Interviewer: The target is a DUF6385 domain-containing protein from Kyrpidia: MFRQFVETYTTSDQLTGSNFIELAGLNIYTFVVINAGTAPATVGVQVSPDQGTLIADGLLESVAPQGAVALVPRLFLRYARVVFQSAEPGRPTDVIIVFNGQ

The starting binder is a nanobody, numbered sequentially along its chain: QVQLVESGGGLVQAGGSLRLSCAASGITSGIIFMGWYRQAPGKERELVAGIQRNVDYTYYADSVKGRFTISRDNAKNTVYLQMNSLKPEDTAVYYCAALYLSRGLYRYWGQGTQVTVSS

Folding the sequences together gives this model.
């Protein structure tokens, strides 16, 4: 079974999360974050057993303007999402978050 | 490898329309996102419209919303950009790009097609 989700967000100076995606029943899965704007973004993965308990999965990564990065959750929990923020204060950018799972 | 070939660029008067095409060939099964980027002289390349292959999702930069429409024909591995109500500031080289996901993340670019909008 092939599952895809796509969401778009504008970054702010606060670290913000996308909607959680349930990983149960998927064997392989990847987030891709595309920086569609002109300012850098800082991105990473959070995992959760219940969508309330928030656990960082690895370090945050920088995504240059017009760049993209692939992020894969390493901890085996039921839910995952992408977290994002402006890398430079006061310079927002649009991020497109693509999830592929199967 | 993925190869991308653009067509449809040209010279048009302000208020006019053009339709760009981008045909993908090669090993295309890993393409997860296709988009049109543009680069005007002295400016950075920017994404103006994007589309997913298997999900009904499109992205538009604010500067083109309501004027540009991206679409796809999956049987032909082709993405289109319908550009209406063109303005001189839309003048740029337009590049098709594909994001390809396998063991790594790769981005492939077409050769670019010039769009020139005269006032």
């Amino acid at each position: 079974m092939f599952r895809q989700f796509v969401e778009t967000y504008t970054t702010s100076d606060q670290l913000t999360g996308s909607n959680f995606i349930e990983l149960a029943g998927l064997n392989i899965y990847t987030f891709v974050v595309i920086n569609a704007g002109t300012a850098p973004a800082t991105v990473g993965v959070q995992v959760s057993p219940d969508q309330g308990t928030l656990i960082a999965d690895g370090l945050l990564e920088s995504v240059a303007p017009q760049g993209a990065v692939a992020l894969v959750p390493r901890l085996f929990l039921r839910y995952a999402r992408v977290v994002f923020q402006s890398a430079e204060p006061g310079r927002p950018t649009d991020v497109i978050i693509v999830f592929n799972g199967q | 490898q993925v190869q991308l070939v653009e067509s449809g660029g040209g010279l048009v008067q302000a208020g006019g329309s053009l339709r760009l095409s981008c045909a993908a060939s090669g090993i295309t099964s890993g393409i997860i996102f296709m988009g049109w980027y543009r680069q005007a002289p002295g400016k950075e390349r920017e994404l103006v419209a994007g589309i997913q292959r298997n999900v009904d999702y499109t992205y538009y930069a604010d500067s083109v919303k309501g004027r540009f429409t991206i679409s796809r024909d999956n049987a032909k591995n082709t993405v289109y950009l319908q550009m209406n109500s063109l303005k001189p500031e839309d003048t740029a080289v337009y590049y098709c790009a594909a994001l390809y996901l396998s063991r790594g993340l790769y981005r492939y670019w077409g050769q670019g097609t010039q769009v020139t909008v005269s006032s």

Designer: Every structure here, and every gain, loss or tie in binding, is computed rather than measured.

Interviewer: Would p.Asn54Glu in CDR2 with p.Leu99Phe in CDR3 be expected to raise or lower binding?

Designer: Raise it, most likely. Glu54 rests against target Gln4, which asparagine only grazes. Phe99 keeps leucine's partners, target Ile34 and Ala68, and its ring may cover that hydrophobic patch more fully. Either mutation could be responsible, and both carry forward into the parent, our best design so far.

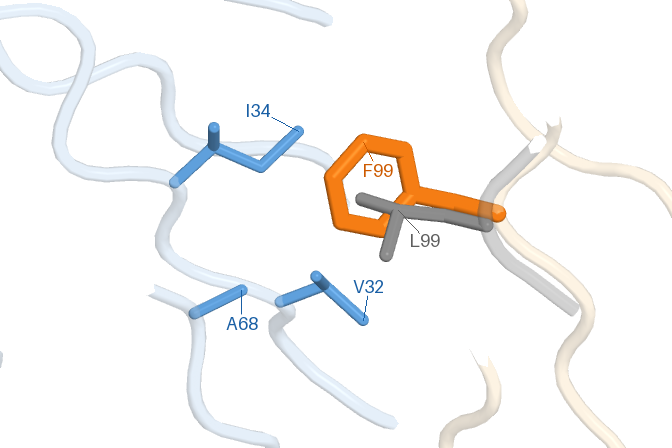
Mutation p.Leu99Phe, old side chain gray and new orange, beside target Val32, Ile34 and Ala68 in blue. Only one of the repeated predictions is pictured each time, with dashes for its possible hydrogen bonds; some don't hold up in repeat predictions, and the text doesn't count them.

Interviewer: Could p.Ile32Tyr in CDR1 with p.Gln52Phe in CDR2 weaken the interaction?

Designer: Yes, it likely weakens it greatly. Tyr32 still meets target Val32, and Phe52 reaches beyond target Val6 to Ile34, Ile96 and Val98. But binder Phe33, Leu101 and Leu105 lose target Ile96, Thr30 and Ala70, respectively, so the added bulk may displace existing packing. The parent stays.

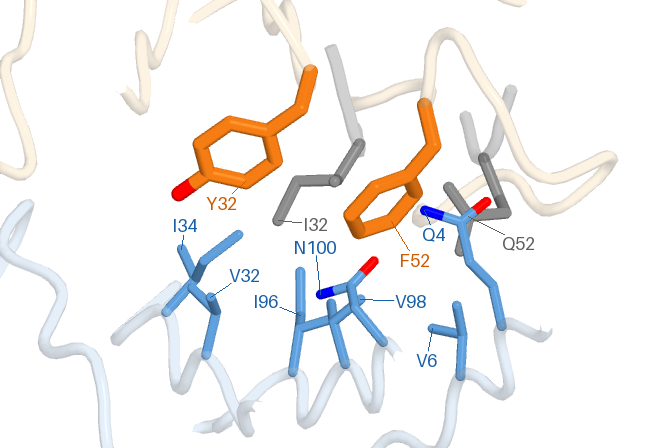
Mutations p.Ile32Tyr and p.Gln52Phe among target Val6, Val32, Ile34, Ile96 and Val98.

Interviewer: How would predicted binding shift with p.Gln52Gly and p.Glu54Asp?

Designer: It would probably strengthen. Gly52 gives up target Val6, while Asp54 adds contact with target Phe2. Binder residues 32, 53 and 54 gain backbone hydrogen bonds to target Gln4, and binder Phe33 reaches target Val98. Smaller side chains may let the loops settle closer. This candidate becomes the parent.

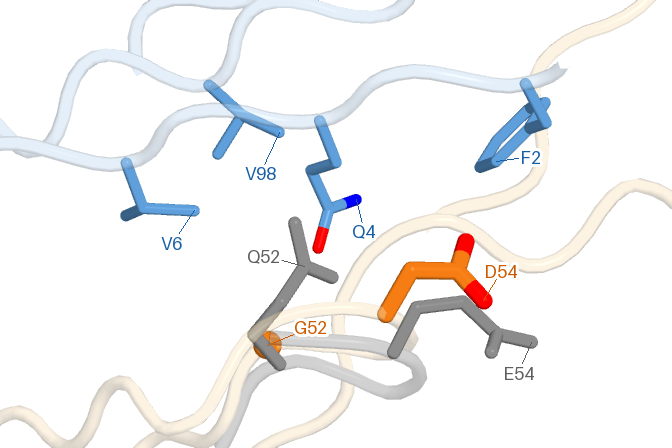
Mutations p.Gln52Gly and p.Glu54Asp with target Phe2, Gln4, Val6 and Val98.

Interviewer: If a candidate carried p.Tyr59Lys in CDR2 and p.Leu105Ile in CDR3, would it lose grip?

Designer: Yes, its predicted grip loosens sharply. Lys59 trades tyrosine's hydrogen bond to target Asp94 for a salt bridge and loses target Ala36. Ile105 keeps leucine's partners, but binder Ile32 loses its bond to target Gln4. A charge pair may not repay the lost ring, though isoleucine's branching could also cost. Neither is kept.

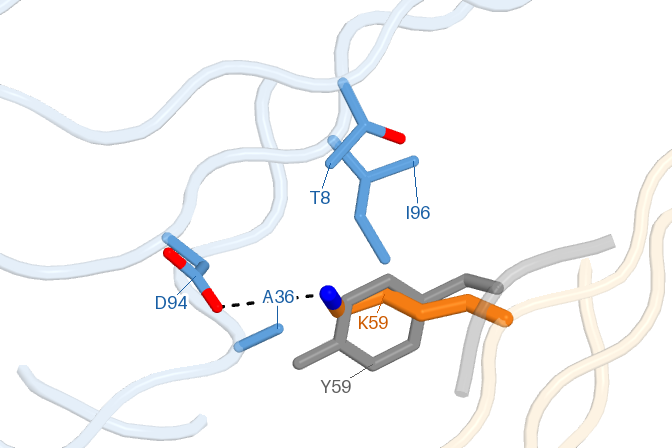
Mutation p.Tyr59Lys beside target Thr8, Ala36, Asp94 and Ile96.

Interviewer: True or false: p.Phe33Ile in CDR1 with p.Arg107Phe in CDR3 is expected to boost affinity.

Designer: False; predicted affinity falls steeply. Binder Phe33 lies against target Ile34, Ile96 and Val98, a hydrophobic cluster that the smaller isoleucine hardly reaches. Phe107 touches target Ile34 and Gln66 but cannot replace arginine's hydrogen bond to the latter's backbone. Both losses plausibly matter, and the parent stands.

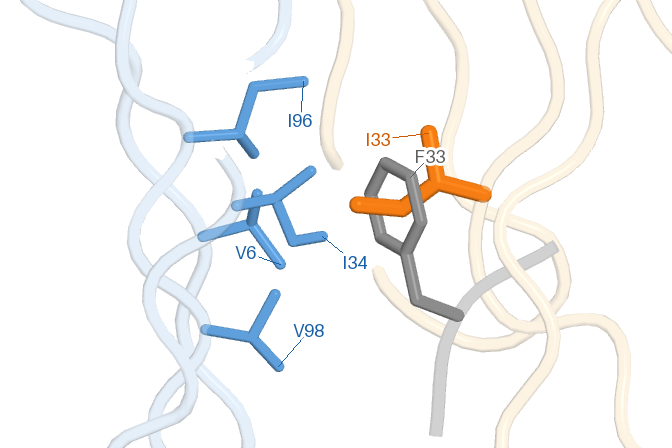
Mutation p.Phe33Ile with target Val6, Ile34, Ile96 and Val98.

Interviewer: Relative to the parent, would p.Tyr57Phe in CDR2 with p.Arg107His be expected to raise or lower binding?

Designer: Lower it, most likely. Phe57 stays on target Val6 and Ile96 but, lacking a hydroxyl, loses the hydrogen bond to target Thr8. The shorter His107 loses the bond to target Gln66. Their costs cannot be separated, and both are dropped.

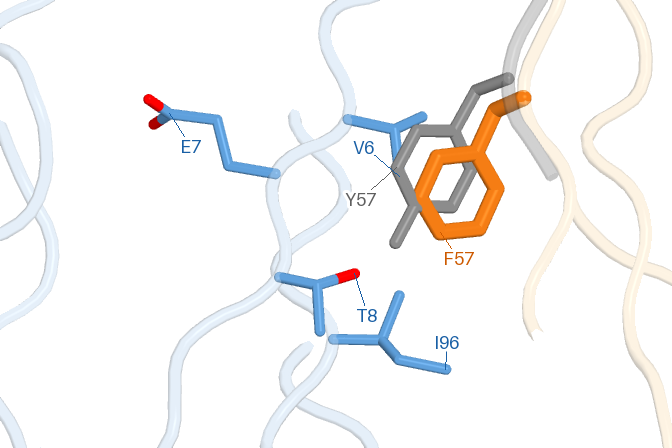
Mutation p.Tyr57Phe near target Val6, Glu7, Thr8 and Ile96.

Interviewer: Could p.Tyr59Asn with p.Leu105Ser weaken the interaction?

Designer: Yes, probably severely, so the parent remains. No reliable pose emerges, leaving the new contacts unknown. In the parent, Tyr59 covers target Thr8, Ala36 and Ile96, and Leu105 covers target Val32, Ala68, Val69 and Ala70. Small polar side chains presumably suit these largely nonpolar surfaces poorly.

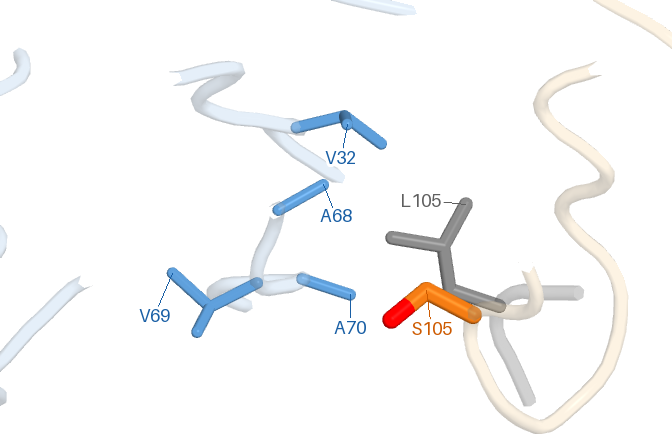
Mutation p.Leu105Ser with target Val32, Ala68, Val69 and Ala70.

Interviewer: How would computed binding shift if CDR2 took on p.Arg53Tyr and p.Asp54Glu?

Designer: It would probably not shift. Both positions keep their backbone hydrogen bonds to target Gln4, and Glu54 touches target Phe2 and Gln4 as aspartate does. Main-chain bonding may explain the tolerance. The parent is unchanged.

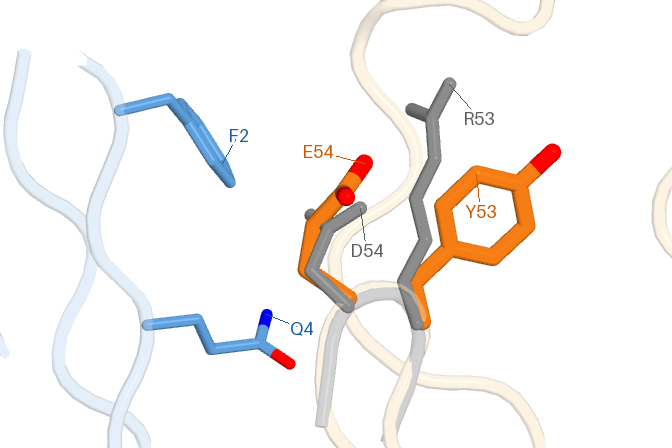
Mutations p.Arg53Tyr and p.Asp54Glu beside target Phe2 and Gln4.

Interviewer: With p.Asp54Arg and p.Val55Gly in that loop, would the binder lose grip?

Designer: No, its modelled grip stays about the same. Arg54 gives up aspartate's packing but bonds to the backbone of target Gln4. Gly55 loses valine's contacts with target Gln4 and Val6, while binder Arg53 picks up target Phe2, perhaps compensating. Neither mutation is adopted.

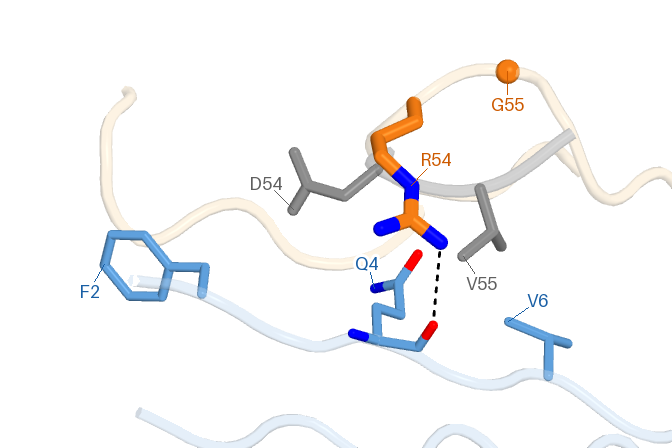
Mutations p.Asp54Arg and p.Val55Gly near target Phe2, Gln4 and Val6.

Interviewer: True or false: p.Asp54Glu alone is expected to boost affinity.

Designer: False; predicted affinity stays level. Glutamate preserves the charge, the packing against target Phe2 and Gln4, and the backbone bond, so its extra length seems immaterial. Asp54 stays in the parent.

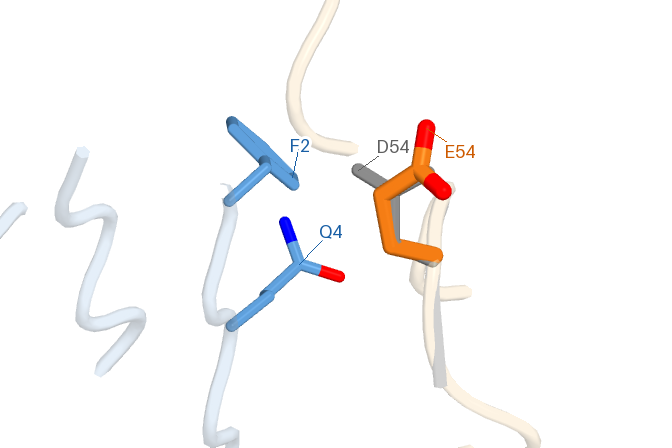
Mutation p.Asp54Glu with target Phe2 and Gln4.

Interviewer: Would p.Val55Gln be expected to raise or lower binding?

Designer: Raise it, most likely. Valine touches target Gln4 and Val6, whereas glutamine makes no lasting contact, so the benefit looks indirect. Binder Arg53 gains packing against target Phe2 and Gln4, and binder Tyr57 switches its hydrogen bond from target Thr8 to the Gln4 backbone, although binder Asp54 loses its own bond there. The loop may sit more comfortably. This is the new parent.

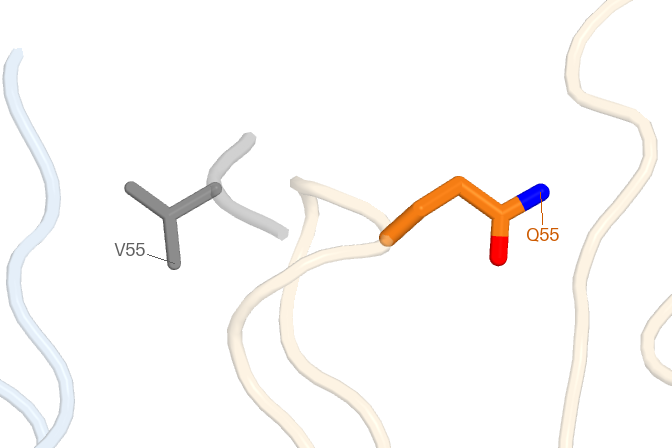
Mutation p.Val55Gln, with the old binder laid onto the new pose and no target residue close enough to draw.

Interviewer: Could p.Phe33Ile with p.Tyr59Asp weaken the interaction?

Designer: Yes, it likely weakens it drastically, and the binder cannot be placed with confidence. The pair removes two rings that contact target Ile96, and Asp59 might also repel target Asp94, tyrosine's hydrogen-bond partner. Both are discarded.

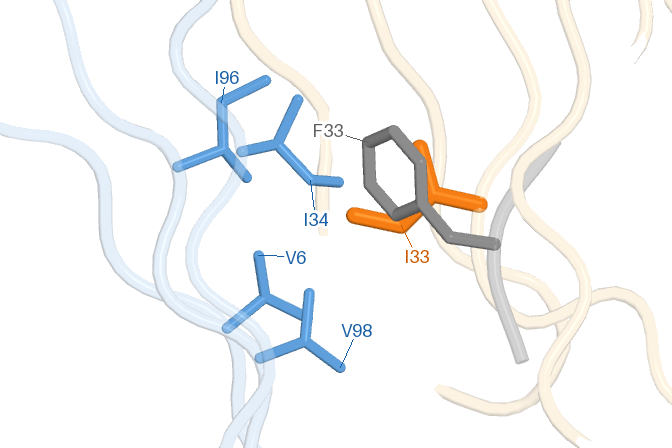
Mutation p.Phe33Ile shown with target Val6, Ile34, Ile96 and Val98.

Interviewer: How would modelled binding shift with p.Arg53Tyr alone?

Designer: It would probably hold steady. Tyr53 loses arginine's packing against target Gln4 but retains the backbone bond and the contact with target Phe2. The positive charge appears dispensable, though the parent keeps arginine.

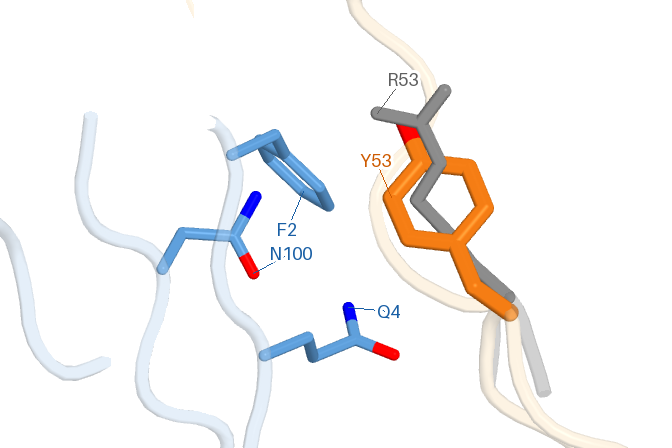
Mutation p.Arg53Tyr near target Phe2, Gln4 and Asn100.

Interviewer: If the p.Phe99Met candidate were made, would it lose grip?

Designer: Yes, its grip is expected to loosen. Phenylalanine sits against target Ile34 and Ala68, while methionine merely brushes them and Val32. Binder Leu105 gains target Ala70, evidently too little compensation. This lone mutation suggests the patch prefers a broad, rigid ring to a flexible chain. The parent keeps Phe99.

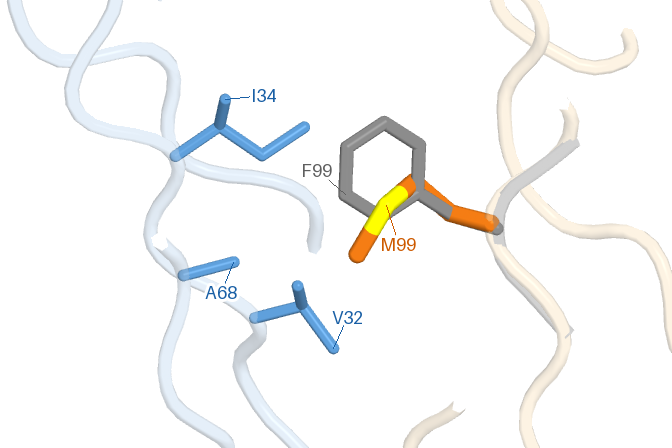
Mutation p.Phe99Met beside target Val32, Ile34 and Ala68.

Interviewer: True or false: p.Phe99Tyr with p.Arg107Glu is predicted to boost affinity.

Designer: False; computed affinity goes down. Tyr99 retains target Ile34 and Ala68, but Glu107 loses arginine's hydrogen bond to the backbone of target Gln66. That is the visible loss, although a hydroxyl beside a nonpolar patch could also hurt. The parent stands.

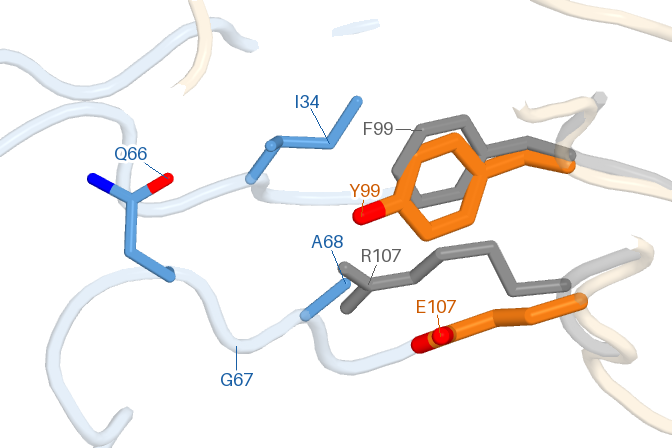
Mutations p.Phe99Tyr and p.Arg107Glu with target Ile34, Gln66, Gly67 and Ala68.

Interviewer: Against the parent, would p.Gly52Gln with p.Phe99Ile be predicted to raise or lower binding?

Designer: Most likely lower it, and by a lot. Gln52 regains target Val6, but binder Ile32 loses its bond to target Gln4, and binder Phe33 loses target Val98. Ile99 holds target Ile34 without Ala68. Glutamine may push the loops outward while isoleucine leaves a gap. Neither carries forward.

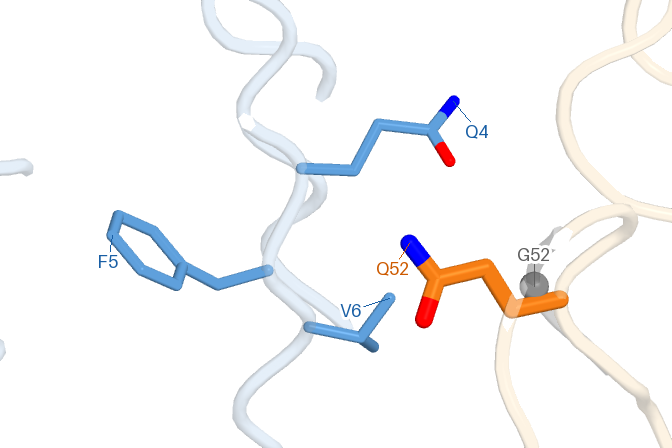
Mutation p.Gly52Gln near target Gln4, Phe5 and Val6.

Interviewer: Could p.Phe33Tyr with p.Gly52Ala weaken the interaction?

Designer: Yes, it likely does. Tyr33 keeps phenylalanine's partners, and Ala52 only skims target Gln4 and Val6. Binder Arg53 loses target Phe2 and Gln4, while binder Asp54 regains its bond to the latter. The methyl may nudge the loop, or the hydroxyl may suit the hydrophobic cluster poorly; the contacts do not settle it. The parent stays.

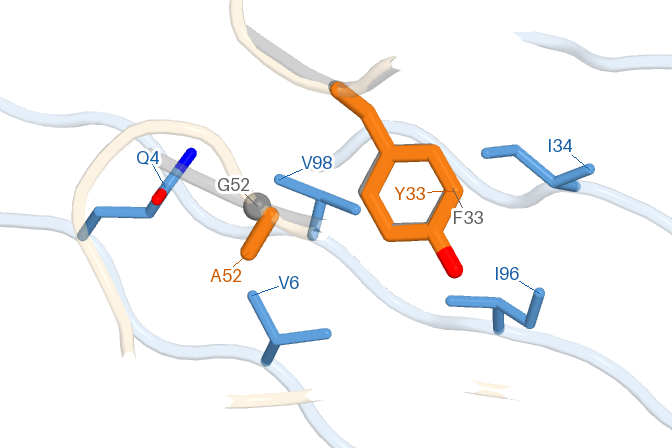
Mutations p.Phe33Tyr and p.Gly52Ala among target Gln4, Val6, Ile34, Ile96 and Val98.

Interviewer: Which design comes out best overall?

Designer: The one carrying p.Gln52Gly, p.Asn54Asp, p.Val55Gln and p.Leu99Phe, predicted to bind far better than the start: QVQLVESGGGLVQAGGSLRLSCAASGITSGIIFMGWYRQAPGKERELVAGIGRDQDYTYYADSVKGRFTISRDNAKNTVYLQMNSLKPEDTAVYYCAAFYLSRGLYRYWGQGTQVTVSS

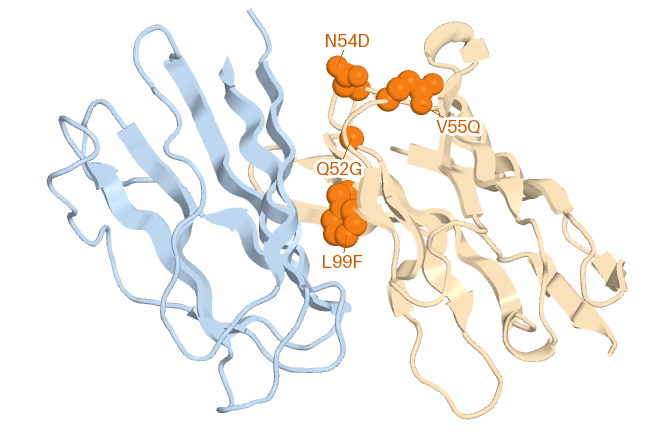
The final complex, target pale blue and binder pale orange, with side chains that differ from the start as orange spheres.

Interviewer: What does this target want from a binder?

Designer: The predictions favor broad hydrophobic cover of its strands: binder Phe33 on target Ile34, Ile96 and Val98, binder Phe99 on target Ile34 and Ala68, and binder Leu105 on target Val32, Ala68 and Val69. Around these, they favor hydrogen-bonding side chains, with binder Tyr59 reaching target Asp94, and binder Tyr57 and Arg107 reaching the target backbone at Gln4 and Gln66. Of these positions, only 99 is changed alone, so the others are less certain.

In CDR2, they favor glycine at 52 and glutamine at 55, apparently helping the loops lie along target Gln4, while 53 and 54 tolerate changes of charge. They argue against adding bulk at 52, replacing the rings at 33, 59 or 99, or giving up arginine at 107, even for a new salt bridge or extra local packing.